# Substitutions in a minibinder against a bacterial RNA 2',3'-cyclic phosphodiesterase

Target sequence: MLKWLFCPKIGDMKRKIYISINLPKKTQKSLERVIEGWEDLPIKWMKPENLHLSLLFLGFVDDDSALEVCKKIELLCQNEEMFDVELNSIRLSPSSEDAKKVVLTGEHSEALKNLVEKIEKELGIFKGSKKEFRPNILLGKIRKKRWDELEEKPVIEKKFPLLVNVESVDVMASDFENDDGEYVIIESCPLNA

Starting binder sequence: NIAFFIELLKRTEAKIERTAELIRTNREGKNPKNVKRYERYLKQPRKTERVFKKAIEKELAKQ

All structures and outcomes reported here were computed with a structural model and remain plausible but untested predictions.

## Helix 1 against the target's helical face

The first step, F4M, replaced a binder phenylalanine that lay against Arg15, Asp63, Ala66 and Leu67 of the target. The modelled interface deteriorated, and the starting design remained the running best. Met4 kept the other contacts but lost Ala66, suggesting that a flexible chain filled this site less well than a broad ring.

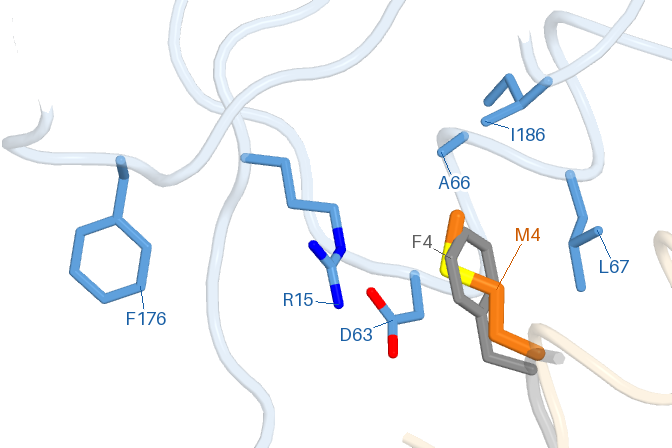
F4M beside target Arg15, Asp63, Ala66 and Leu67, with the old side chain in gray, the new one in orange and target residues in blue. Each close-up shows one of several predicted models, with close polar atoms joined by dashes; the description keeps to bonds found in a majority of the models.

R18N substituted the helix 1 arginine that formed a salt bridge with target Glu74. The modelled interface was essentially unchanged, and the substitution was not retained. Asn18 made no persistent contact. The bridge was probably dispensable because binder Arg11 and Lys15 also paired with Glu74.

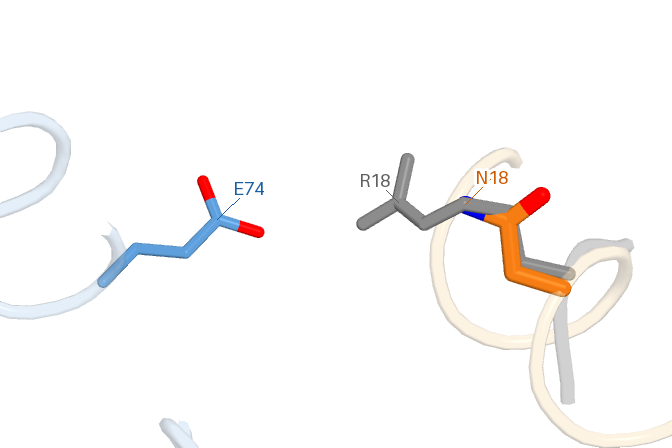
R18N with target Glu74.

R11E reversed the charge of a binder residue that rested on target Cys70 and Lys71 and bridged to Glu74 and Glu187. A large deterioration of the modelled interface followed, and Arg11 was kept. The binder could no longer be placed reliably, probably because a carboxylate between two target glutamates turned attraction into repulsion.

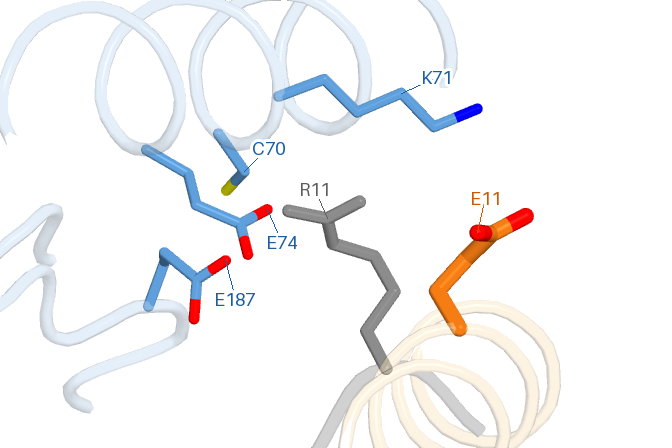
R11E with target Cys70, Lys71, Glu74 and Glu187.

The next step combined F4H, R18Y and R37I. Binder Phe4 had covered the target patch around Ala66, Arg18 had paired with Glu74, and Arg37, in helix 2, had touched Ala193. The modelled interface deteriorated severely, and the set was discarded. No dependable pose emerged. A smaller, more polar ring at position 4 may have weakened the packing, but the three effects could not be separated.

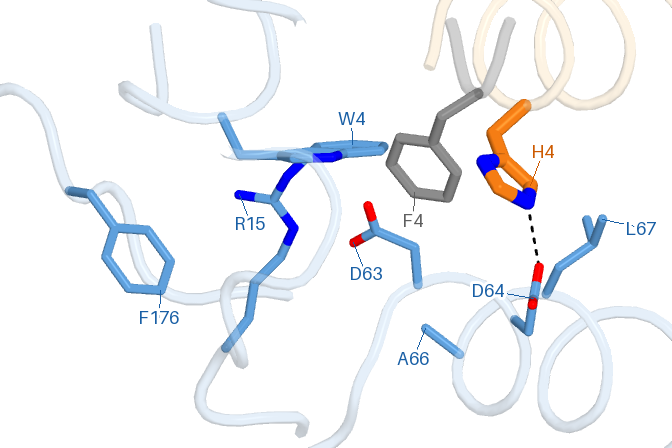
F4H with target Arg15, Asp63, Ala66 and Leu67.

F5W, L8W and R18F then put larger or aromatic side chains along helix 1, where Phe5 had contacted target Arg15, Leu8 had met Leu67 and Ile186, and Arg18 had bridged to Glu74. The modelled interface again deteriorated greatly, leaving the running best as it was. The binder's position became uncertain. Crowding by the tryptophans was a possible cause, although neither was tested alone.

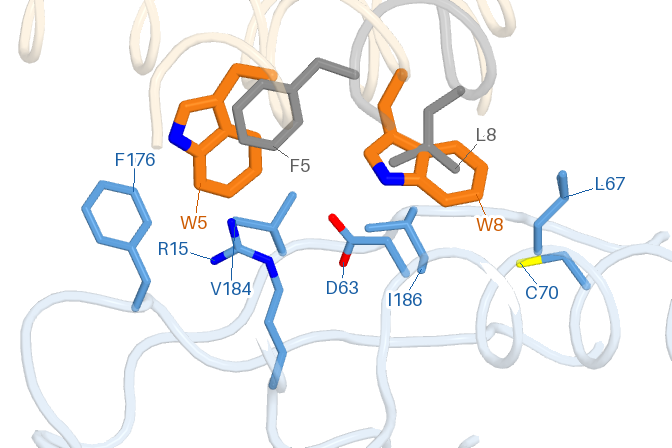
L8W and F5W with target Arg15, Leu67, Val184 and Ile186.

## Helix 2 beside the target strand

T48N altered a helix 2 threonine that only grazed target Ile185. The modelled interface improved, and this design became the running best. Asn48 formed a hydrogen bond to the backbone of Ile185, its longer amide side chain apparently reaching a polar group that threonine had not engaged. Binder Gln44 also gained contact with target Ser188, while binder Glu59 and Lys62 lost, respectively, a like-charge approach and a salt bridge to target Glu177.

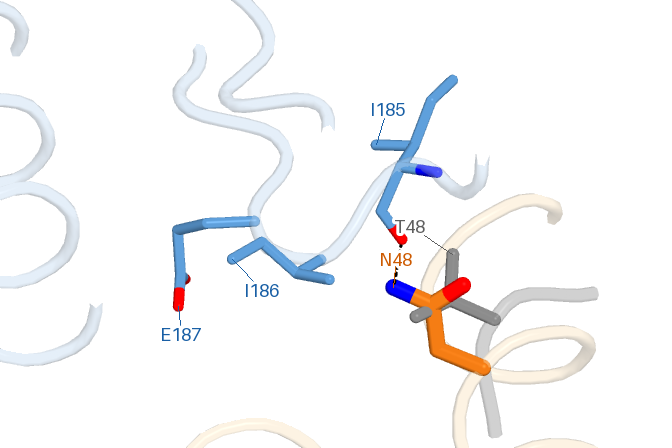
T48N with target Ile185, Ile186 and Glu187.

## Contacts around target Leu67 and Ile186

F4Y, E7D and K15R were introduced together in helix 1. Phe4 had occupied the patch around target Ala66, Glu7 had leaned on Leu67, and Lys15 had bound Glu74, Glu187 and the Ser188 backbone. With these substitutions the modelled interface deteriorated, so none was carried forward. Asp7 and Arg15 of the binder preserved their predecessors' contacts, while Tyr4 gained a hydrogen bond to target Arg15 but lost Ala66. That loss echoed F4M and may have contributed.

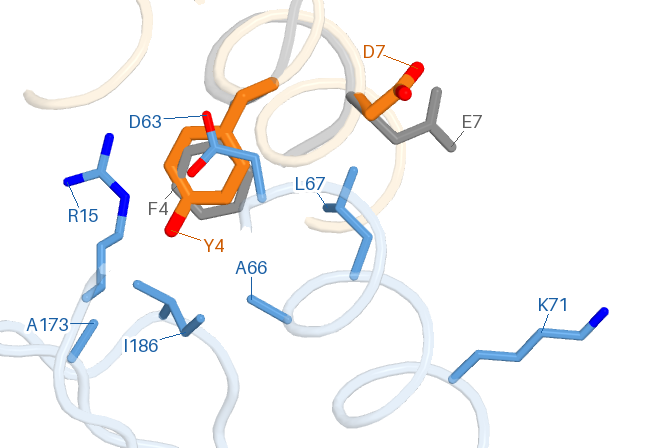
F4Y and E7D with target Arg15, Asp63, Ala66 and Leu67.

Another step joined N1E, L8F and N48D. Binder Asn1 had brushed target Met13 and Asp63, Leu8 had contacted Leu67 and Ile186, and Asn48 had bonded to the Ile185 backbone. The modelled interface deteriorated sharply, and the set was dropped. No reliable arrangement was found. Extra bulk at position 8, the loss of a hydrogen-bond donor at 48, or added negative charge near target acids could each have been responsible.

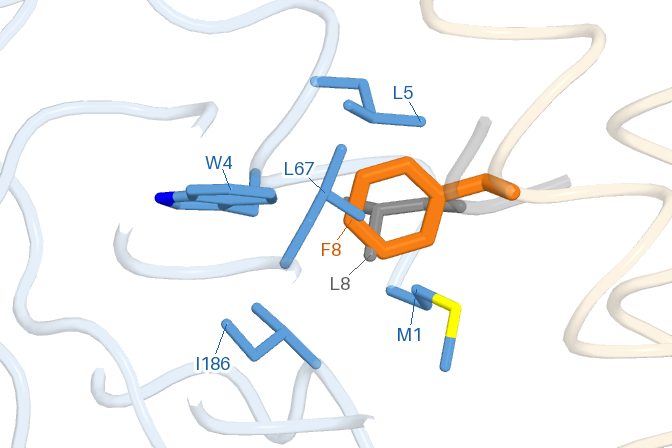
L8F with target Leu67 and Ile186.

F52H exchanged the helix 2 phenylalanine that lay on target Ile186. The result was a large deterioration of the modelled interface, and the running best kept Phe52. His52 made only glancing contact with Ile185 and Ile186, so in this design it seemingly gave up hydrophobic packing without gaining a polar partner.

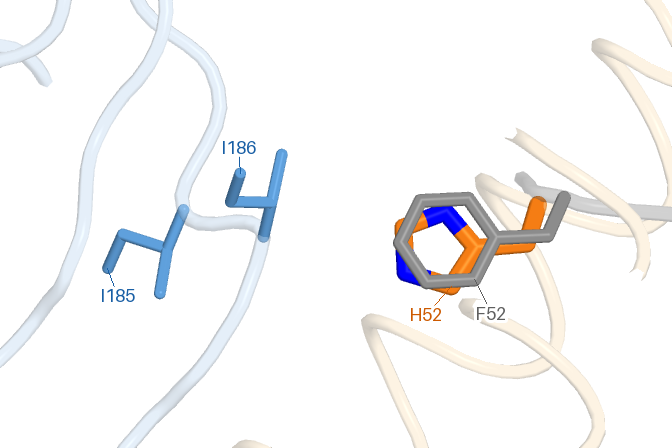
F52H with target Ile185 and Ile186.

L8S shortened the binder leucine that spanned target Leu67 and Ile186. The modelled interface deteriorated heavily, and Leu8 stayed. Ser8 scarcely reached Leu67, and nearby binder Phe4 lost target Ala66. A small polar side chain probably left a gap between the target's hydrophobic residues.

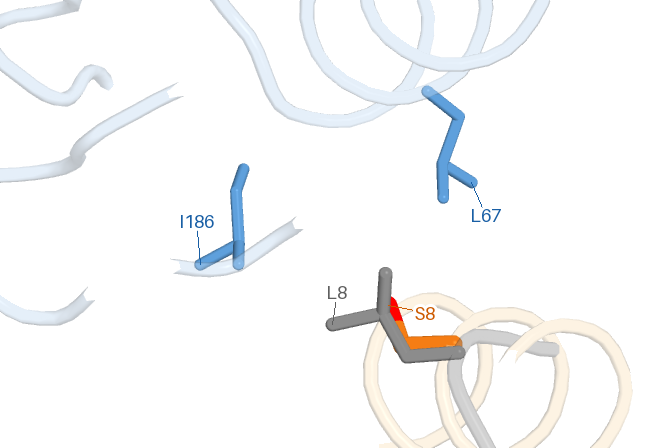
L8S with target Leu67 and Ile186.

## Helix 2 along the target's C-terminal segment

Y41L replaced the binder tyrosine resting on target Pro190. No appreciable change occurred in the modelled interface, and the substitution was not adopted. Leu41 still met Pro190, suggesting that this contact did not require an aromatic ring. Binder Arg37 gained interactions with target Met82 and Glu167, without evident net benefit.

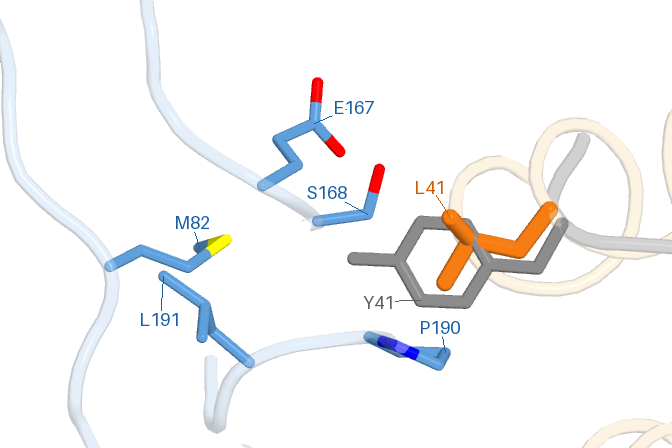
Y41L with target Met82, Glu167 and Pro190.

N1S, K33E and Y41H followed as one step. Binder Asn1 had only skimmed the target, Lys33 had made no lasting contact, and Tyr41 had lain on target Pro190. The modelled interface improved, and all three entered the running best. Ser1 lightly touched target Phe6, Arg15 and Asp63, Glu33 remained without a partner, and His41 kept Pro190. These contacts did not explain the gain.

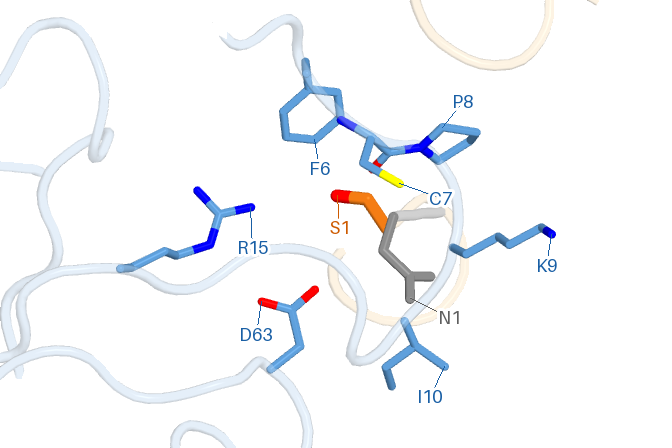
N1S with target Phe6, Arg15 and Asp63.

The next step comprised E13Q, P45H and F52H. Neither Glu13 nor Pro45 of the binder had touched the target consistently, whereas Phe52 had packed against target Ile186. Improvement of the modelled interface made this design the running best. Gln13 made no steady contact, but His45 settled on target Ser188 and Pro190, and His52 both packed against Ile186 and hydrogen-bonded to its backbone. Binder Asn48 now bonded to Ser188, while Lys15 and Gln44 lost their contacts with that residue.

The contrast with F52H alone suggested that histidine's value depended on its surroundings. Removing a proline from helix 2 may have let the helix sit differently along the strand, although no substitution could be credited individually.

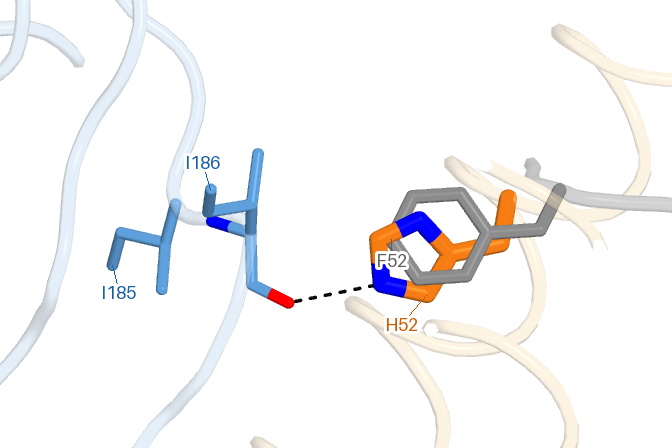
F52H, made alongside E13Q and P45H, with target Ile185 and Ile186.

R40I, N48L and H52L made helix 2 more hydrophobic. Arg40 had formed a salt bridge with target Glu167, Asn48 a hydrogen bond with Ser188, and His52 one with the Ile186 backbone. The modelled interface deteriorated markedly, and the running best stood. Leu48 packed against target Ile185 and Ile186, but Ile40 and Leu52 found no stable partners. The new packing apparently could not replace the lost polar interactions.

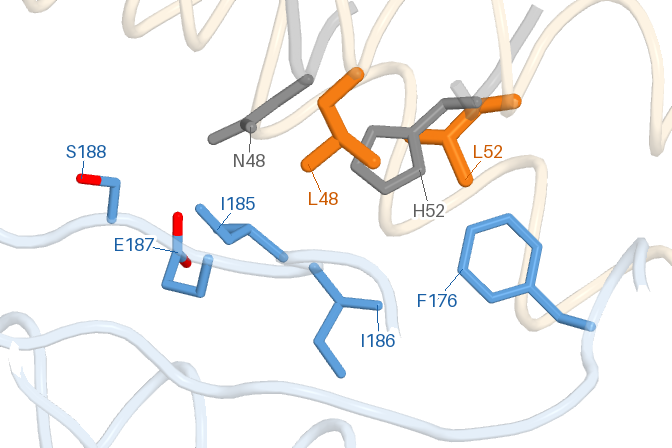
N48L and H52L with target Ile185, Ile186 and Ser188.

R37S, Q44F and N48F also altered helix 2, where Arg37 had lain against target Met82, Glu167 and Ala193, and Gln44 and Asn48 had hydrogen-bonded to Asn22 and Ser188, respectively. The modelled interface underwent a large deterioration, and the set was rejected. Ser37 lost contact, Phe44 met target Glu167, Ser168 and Pro190, and Phe48 met Ile185 and Ser188. The binder shifted, perhaps to accommodate the rings, and its Arg11 lost the bridges to target Glu74 and Glu187.

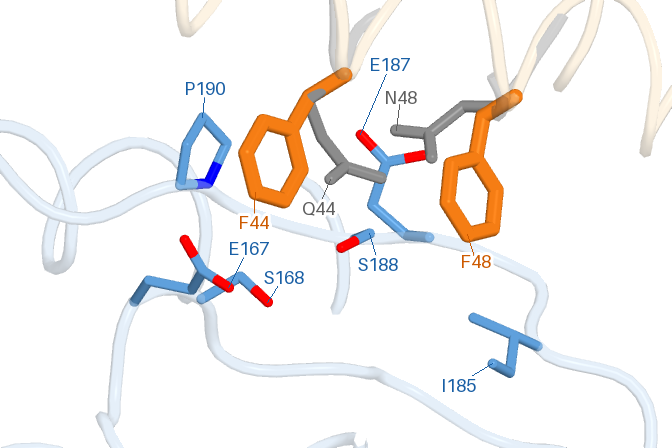
Q44F and N48F with target Glu167, Ile185, Ser188 and Pro190, the previous binder being superimposed on the new pose.

## The whole interface

The best design overall carried N1S, E13Q, K33E, Y41H, P45H, T48N and F52H. Its modelled interface was confidently predicted and greatly improved over the starting one.

Final binder sequence: SIAFFIELLKRTQAKIERTAELIRTNREGKNPENVKRYERHLKQHRKNERVHKKAIEKELAKQ

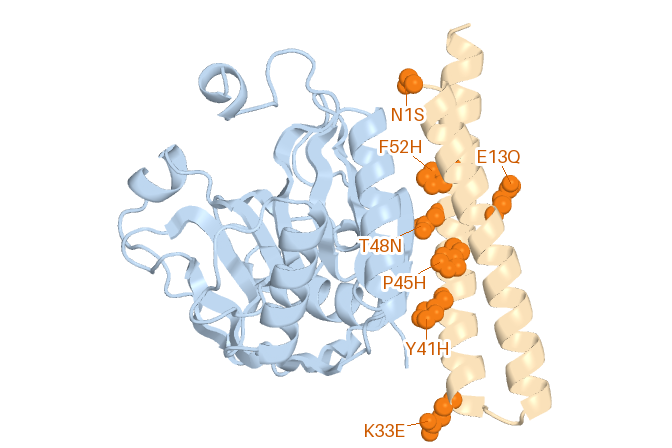
The final complex, with the target in pale blue, the binder in pale orange and side chains differing from the start as orange spheres.

On helix 1, the predictions favored phenylalanine at position 4, covering target Ala66 and Leu67, and leucine at 8, spanning Leu67 and Ile186. They favored positive charge facing target Glu74 and Glu187, supplied by binder Arg11 and Lys15, whereas Arg18 was dispensable. Acid at 11 and a small polar residue at 8 were strongly disfavored, and larger rings at 8 appeared only in designs that deteriorated.

On helix 2, the predictions favored side chains able to hydrogen-bond along the target strand from Ile185 to Ser188, most clearly asparagine at 48. Position 41 accepted several side chains against target Pro190. Histidine at 52 was favored only in a later design that also had histidine at 45, and phenylalanine was the safer choice without those accompanying changes. Combinations that traded the polar contacts at binder positions 40, 44, 48 and 52 for hydrophobic side chains were predicted to be best avoided.